A nanobody against a tail fiber protein

The surface that this nanobody covered on its target, a tail fiber protein, was built mostly of beta strands and the loops beside them. One strand, near the start of the target chain, offered its backbone for hydrogen bonding, and next to it lay a patch of aromatic and aliphatic side chains.

The target had this sequence: MAEYGISTWDANGKYNNYGIKPSVVVGMFSLSTGQVSGSYTFNVPSGYKLSYAISLDEGSSAGDRRKITISGNKITISNAGSSIGADIWPTTKCDVVVFLETA

The nanobody began as: DVQLVESGGGLVQPGGSLRLSCAASGFTFSDYNMGWFRQAPGKEREFIGAISRSGRIAFYAVSEWGRFTISRDNSKNTLYLQMNSLRPEDTAVYYCAATTSPNFFSEEYYDYWGQGTLVTVSS

Backbone model:
Amino acid sequence: MAEYGISTWDANGKYNNYGIKPSVVVGMFSLSTGQVSGSYTFNVPSGYKLSYAISLDEGSSAGDRRKITISGNKITISNAGSSIGADIWPTTKCDVVVFLETA
Amino acid sequence: DVQLVESGGGLVQPGGSLRLSCAASGFTFSDYNMGWFRQAPGKEREFIGAISRSGRIAFYAVSEWGRFTISRDNSKNTLYLQMNSLRPEDTAVYYCAATTSPNFFSEEYYDYWGQGTLVTVSS
């Protein structure tokens, strides 16, 4: 398995990767403006768990917010309405990188 | 016509730094994920790192972690690679590449390639 160092920045452009160690990237996907549904399945070896990093494009969100939920080997996108919180994002066009962490 | 043109290569001493640029034209730059690859003499081309369309996520081959920084300026249609603490083993032709694929880490997913710029690290 190939490991990668990962750098991320928040929506204000500030670097926020202060705890992410080099990780095995297992997949990537893109979400469209306004998208509030999706399901993505990955291979997760024993002793590991999924994690993700998100890259928001510039531009408008479209109404509701989206929640990214990890359950086992699956990442699910759902409609979060006007909610704010962990793993809840504006529906801005974005890329999502999925990687493994030790469980 | 799509063009990717690398520049900034040259001769540098060990421990030195170099900043490569990749000027893009002929496509909507901000719709593409961008990658950096290199090919040392007698070796296969290898992935160095990549950066998302917005520039908010970058990732790097672990051997380069901490020494190299990828960035992009979508207003200038330009991709950058800052290389620090250079070693003779970094001697290679460096290529930028562009893809709309969600898979950034293998060269087979990249649609467009630059011609390369030579970096030589030697005393």

Residues were numbered sequentially along each chain, not by an antibody scheme. All structures and outcomes were computed rather than measured, with each mutation's effect inferred from how a model rated the predicted interface.

At the outset, the binder's CDR2 and adjoining framework paired with that strand, backbone to backbone, through Arg56, Ala58 and Tyr60. Each variant was made from the best design so far, which we will call the reference, and compared with it.

We began with Gly55Phe in CDR2, where the glycine only grazed target Trp9. The variant ranked about level with the reference, and the mutation was not kept. The ring brushed target Trp9, Asp10, Ala11 and Gly13, apparently finding room but little to rest against.

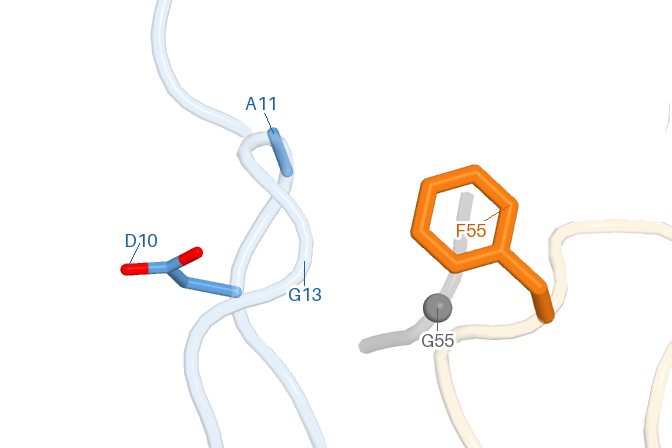
Gly55Phe is shown with the old residue in gray, the new side chain in orange, and target Asp10, Ala11 and Gly13 in blue. Throughout, dashed lines are the polar contacts of just the one model drawn; the discussion ignores those that don't recur across predictions.

Next came Phe59Trp, at a CDR2 residue that lay against target Ile6 and Met28. This one ranked lower. The model could no longer place the binder with confidence, so there were no new contacts to inspect, but the larger indole may have been too bulky for this hydrophobic spot.

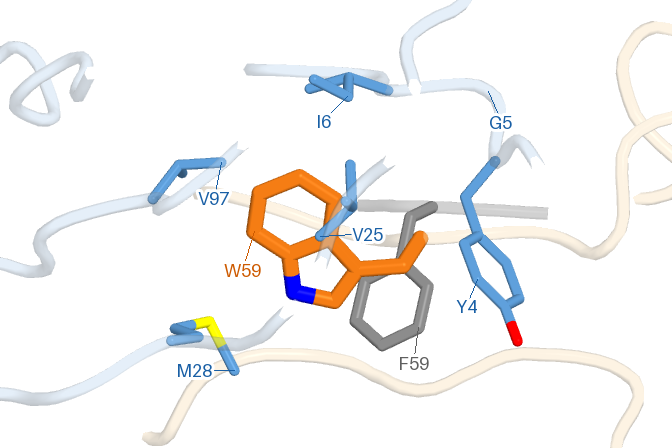
Phe59Trp is shown among target residues including Tyr4, Ile6, Val25 and Met28.

Asp31Glu in CDR1 was then combined with Gly55Arg. The aspartate had no consistent contact with the target, and the glycine just reached target Trp9. The ranking hardly moved, and neither mutation was retained. Glu31 found no partner either, while Arg55 merely skimmed target Trp9 and Ala11.

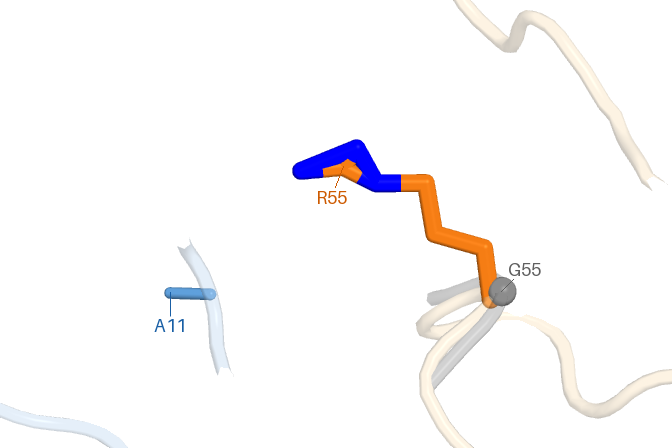
Gly55Arg is shown near target Ala11, with the old binder laid onto the new pose.

Phe59Tyr added a hydroxyl to the binder ring that touched target Ile6 and Met28. It ranked below the reference and gave no reliable pose. A hydroxyl is costly to bury without a hydrogen-bond partner, which could have been the difficulty in such nonpolar surroundings.

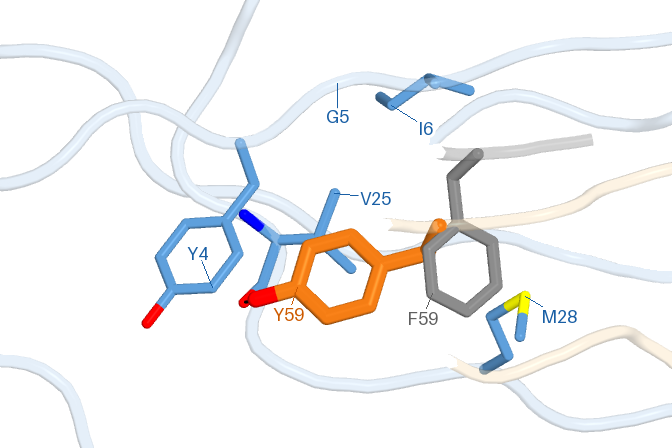
Phe59Tyr is shown with target Tyr4, Gly5, Ile6, Val25 and Met28.

Over in CDR3, Phe105Val replaced a ring that rested on target Tyr4. The variant ranked lower, and its placement was uncertain. Valine was perhaps too short to maintain the packing there.

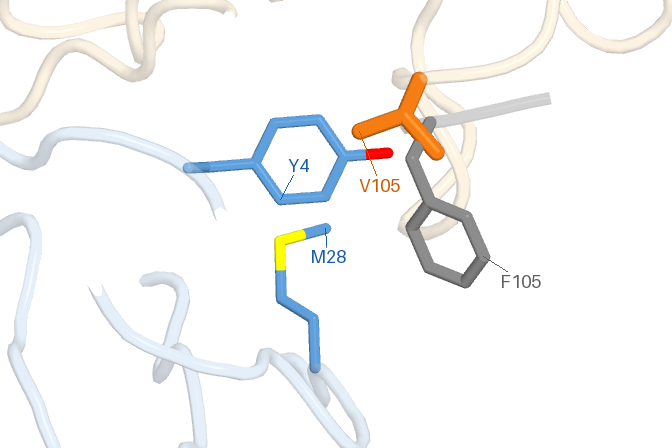
Phe105Val is shown beside target Tyr4 and Met28.

Ile57Tyr changed a CDR2 side chain that sat against target Thr8 and Val97. The result was a lower rank, with no dependable model of the complex. A plausible reading was that a space suited to a compact, branched side chain could not take a long, rigid ring.

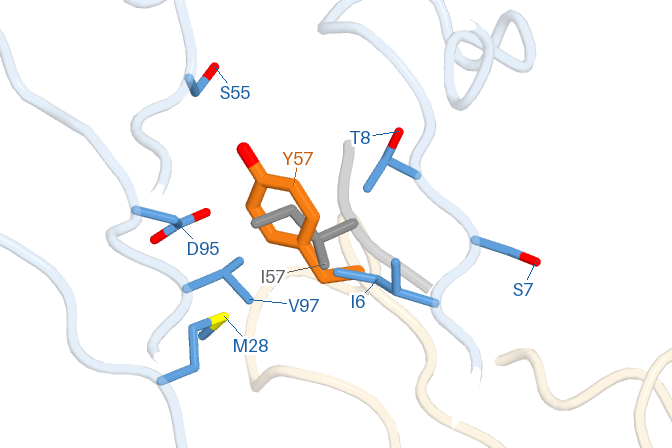
Ile57Tyr is shown among target residues including Thr8, Met28, Asp95 and Val97.

One position along came Ala58Tyr. The alanine shared a backbone hydrogen bond with target Ser7 and touched target Trp9. This variant ranked lower, leaving the starting design as the reference. No clear pose emerged, though a bulky group here might have disturbed the close pairing of the backbones.

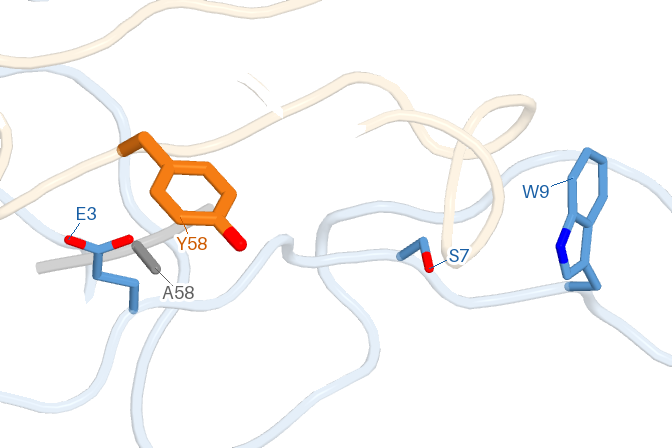
Ala58Tyr is shown with target Glu3, Ser7 and Trp9.

The following variant paired Ser54His in CDR2 with Phe104Thr in CDR3. The serine had no regular target contact, while the phenylalanine leaned on target Met28. The pair ranked far higher and became the reference.

His54 now lay against target Lys93, Cys94 and Asp95, and the backbones of binder His54, Gly55 and Arg56 all hydrogen bonded to that aspartate. Thr104 still touched target Met28, and binder Arg56 came close to the like charge of target Lys93. Backbone amides in a loop are good partners for a carboxylate, so the grip on Asp95 offered a likely explanation. Because the mutations arrived together, however, neither could be given the credit.

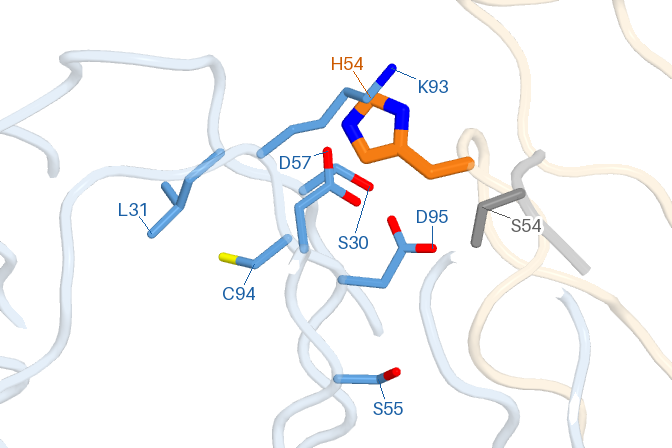
Ser54His is shown among target residues including Leu31, Lys93, Cys94 and Asp95.

On this background, Ile57Tyr was tried together with Phe105Met. Ile57 was by now surrounded by target Thr8, Met28, Ser55, Asp95, Val96 and Val97, and Phe105 touched target Tyr4 and Val26. The variant ranked far lower and could not be placed reliably. Crowding around binder position 57 seemed possible, although this variant could not separate the two effects.

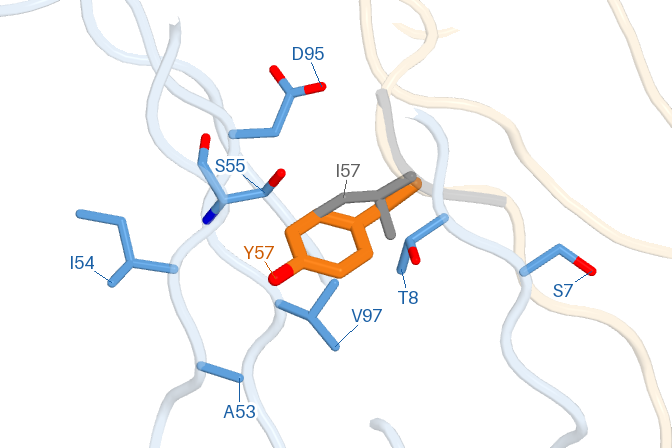
Ile57Tyr is shown among target residues including Thr8, Ser55, Asp95 and Val97.

Ser106Leu altered a CDR3 residue that had no lasting contact with the target. It ranked lower. The leucine made no such contact either, so the interface offered no explanation.

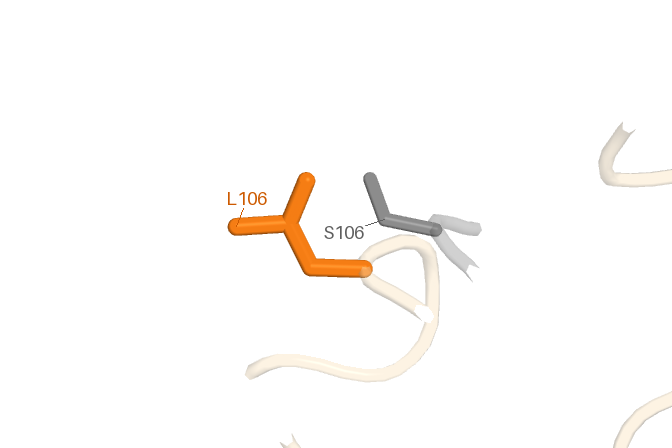
Ser106Leu is shown with no target residue near enough to be drawn.

Ile57Tyr was then made alone, at the same isoleucine enclosed by target Thr8, Val97 and their neighbors. It ranked far below the reference, without a trustworthy pose. The tyrosine was thus sufficient for a large drop, probably by overfilling a snug site, and the effect of Phe105Met remained unknown.

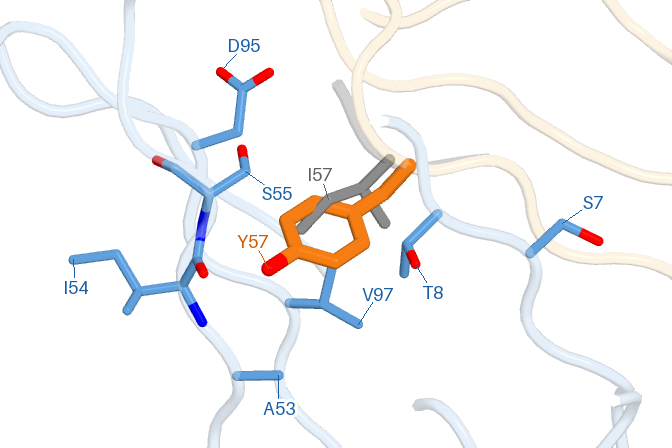
Ile57Tyr is shown with nearby target residues including Ser7, Thr8, Ala53 and Val97.

Arg53Ser shortened a CDR2 side chain that lay against target Ser30. The variant came out lower in rank. Ser53 hydrogen bonded to target Ser30, and binder Asn33 gained a bond to the backbone of target Met28. Binder His54 picked up packing with target Ser30, while trading its packing with target Cys94 for a bond to that residue's backbone. The added hydrogen bonds may not have repaid the lost packing, but the contacts did not settle the cause.

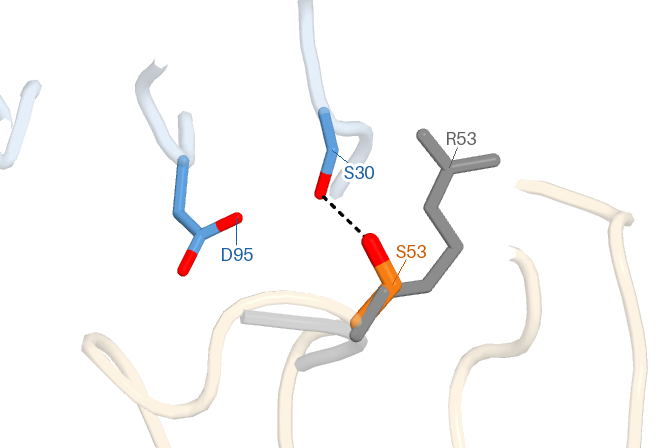
Arg53Ser is shown with target Ser30 and Asp95.

Asn103Arg lengthened a CDR3 residue that had no stable partner on the target. This variant ranked higher and took over as the reference, carrying His54 and Thr104 with it. The arginine hydrogen bonded to the backbone of target Thr41, presumably because its long side chain could span a gap that asparagine could not.

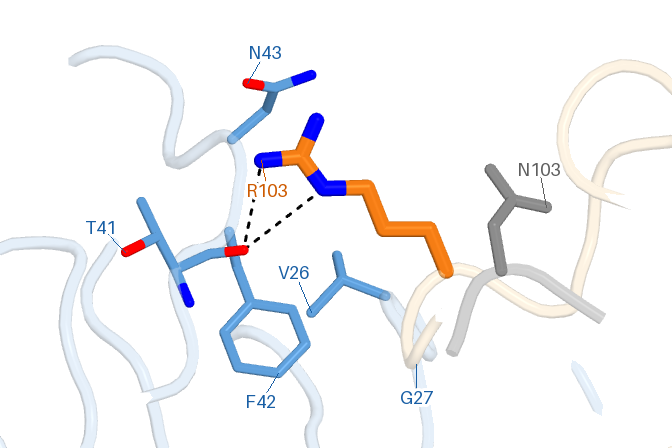
Asn103Arg is shown with target Val26, Gly27, Thr41, Phe42 and Asn43.

Gly55Glu returned to the CDR2 glycine, whose backbone now bonded to target Asp95. It ranked far lower. That bond survived, and binder Arg103 even gained contact with target Phe42. The likeliest problem was a negative charge placed beside the aspartate. Phenylalanine and arginine had been tolerated here, but before the loop engaged Asp95, so a newly acquired need for glycine's flexibility was also possible.

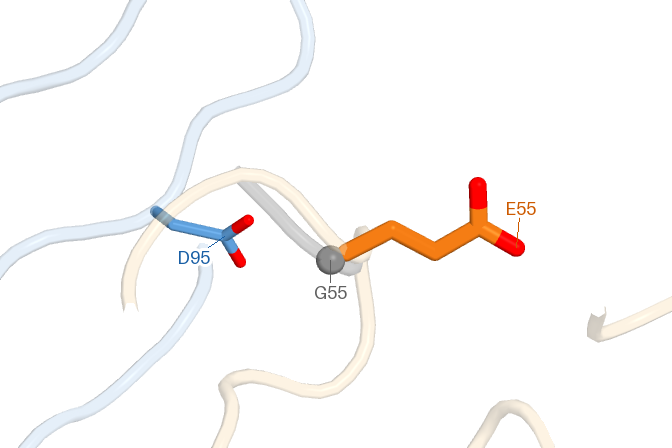
Gly55Glu is shown next to target Asp95.

Phe105Ile replaced the CDR3 ring, which in this reference touched target Val26. The variant ranked higher, and the mutation was carried forward. Isoleucine reached both target Tyr4 and Val26, suggesting that fit mattered more here than aromaticity. Its extra carbon might have explained why it fared better than valine, although valine had been tried on a different background.

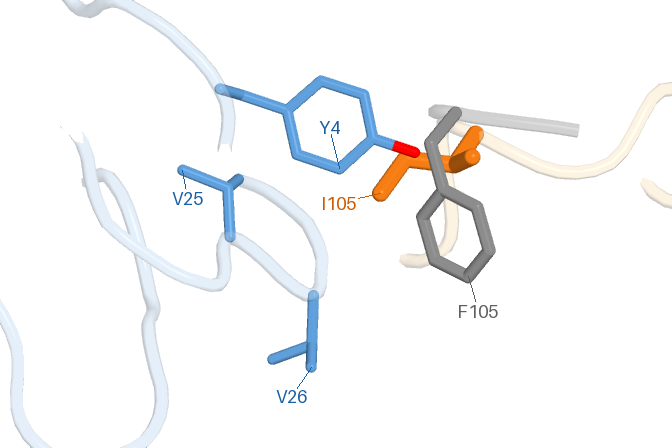
Phe105Ile is shown with target Tyr4, Val25 and Val26.

Phe59Ile made the same exchange in CDR2, where the ring now contacted target Tyr4, Ile6, Val25 and Met28. The ranking was essentially unchanged, so phenylalanine stayed. Ile59 held on to target Val25 and Met28 only, while binder Ile105 gained target Val25 and binder Ser52 lost target Met28. The site seemed to accept a smaller hydrophobic group more readily than a larger or more polar ring.

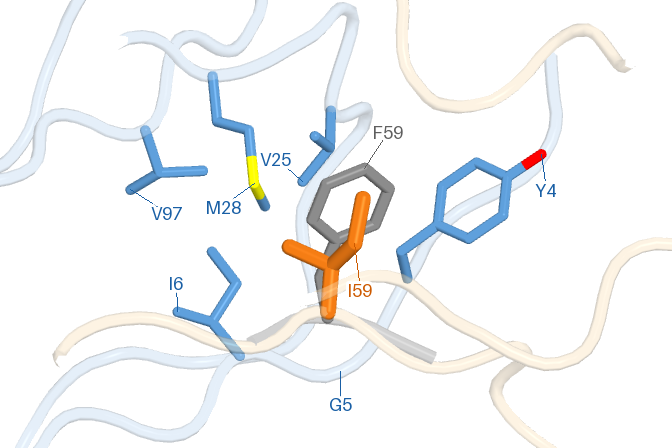
Phe59Ile is shown among target residues including Tyr4, Ile6, Val25 and Met28.

In CDR1, Asn33Tyr changed a residue that touched target Met28 and hydrogen bonded to its backbone. It ranked about even with the reference and was set aside. The tyrosine lay on target Met28 and Phe29 and bonded to the backbone of target Ser30 instead. Binder Arg53 also bonded to that backbone, and binder Ile105 reached target Val25. One set of contacts had apparently been exchanged for another of similar worth.

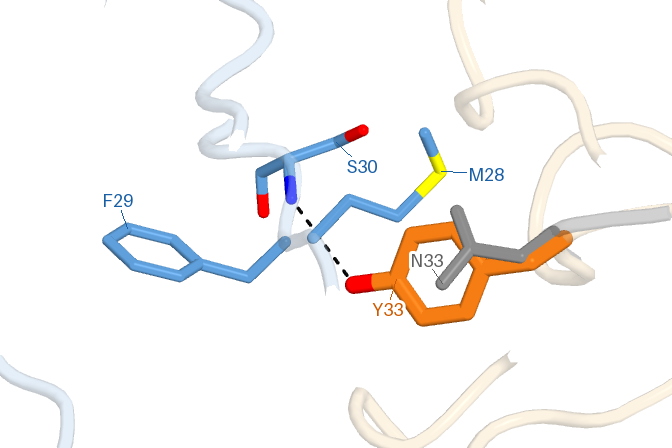
Asn33Tyr is shown with target Met28, Phe29 and Ser30.

Ser52Asn and Phe59Met were made together in CDR2. The serine touched target Met28 and Asp95 and hydrogen bonded to the latter, while the phenylalanine covered target Tyr4, Ile6, Val25 and Met28. This combination ranked far lower, and the binder's position became uncertain. Asparagine could have crowded the arrangement around Asp95, or flexible methionine could have filled the hydrophobic patch poorly, but their contributions could not be told apart.

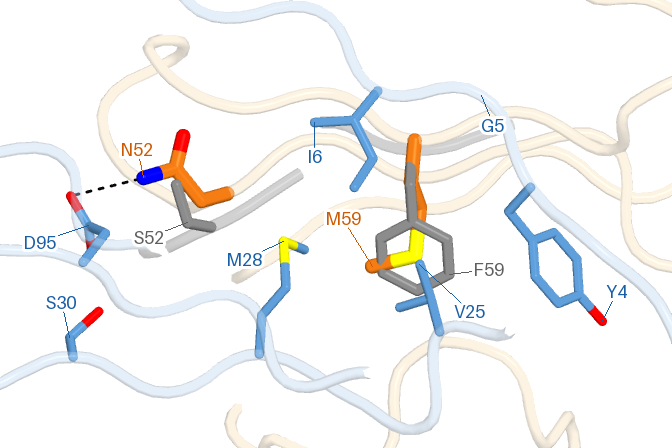
Phe59Met and Ser52Asn are shown among target residues including Ile6, Val25, Met28 and Asp95.

The best design overall therefore carried Ser54His, Asn103Arg, Phe104Thr and Phe105Ile. It ranked far higher than the starting nanobody and had a confidently predicted interface, though whether it really bound was unknown.

Its sequence was: DVQLVESGGGLVQPGGSLRLSCAASGFTFSDYNMGWFRQAPGKEREFIGAISRHGRIAFYAVSEWGRFTISRDNSKNTLYLQMNSLRPEDTAVYYCAATTSPRTISEEYYDYWGQGTLVTVSS

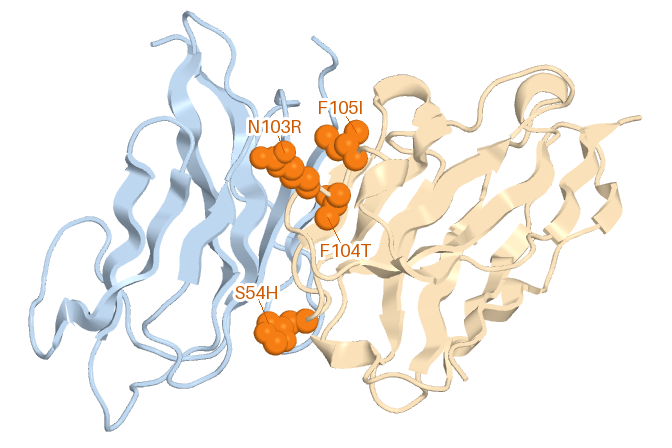
The whole final complex is shown with the target in pale blue, the binder in pale orange, and the side chains that differ from the start as orange spheres.

So what did this target want from a binder? The predictions favored a strand pairing, in which the backbones of binder Arg56, Ala58 and Tyr60 met target Trp9, Ser7 and Gly5. Along that stretch they favored a small residue at binder position 58, a compact isoleucine at 57, and a nonpolar side chain at 59, either phenylalanine or isoleucine, against target Val25 and Met28.

They also favored a CDR2 loop gathered around target Asp95, with binder Ser52, His54 and Gly55 contributing hydrogen bonds and the long Arg53 resting on target Ser30. In CDR3, the preference was for an arginine at 103 that could reach the backbone of target Thr41, and an isoleucine at 105 against target Tyr4 and Val26. Threonine at 104 served against target Met28, though it was only ever introduced along with His54.

The changes to avoid, by these predictions, were tyrosine at binder position 57 or 58, a larger or more polar ring at 59, a negative charge at 55, and side chains as short as serine at 53 or valine at 105. Leucine at 106 and the combination of Asn52 with Met59 were also disfavored, for reasons that remained unclear.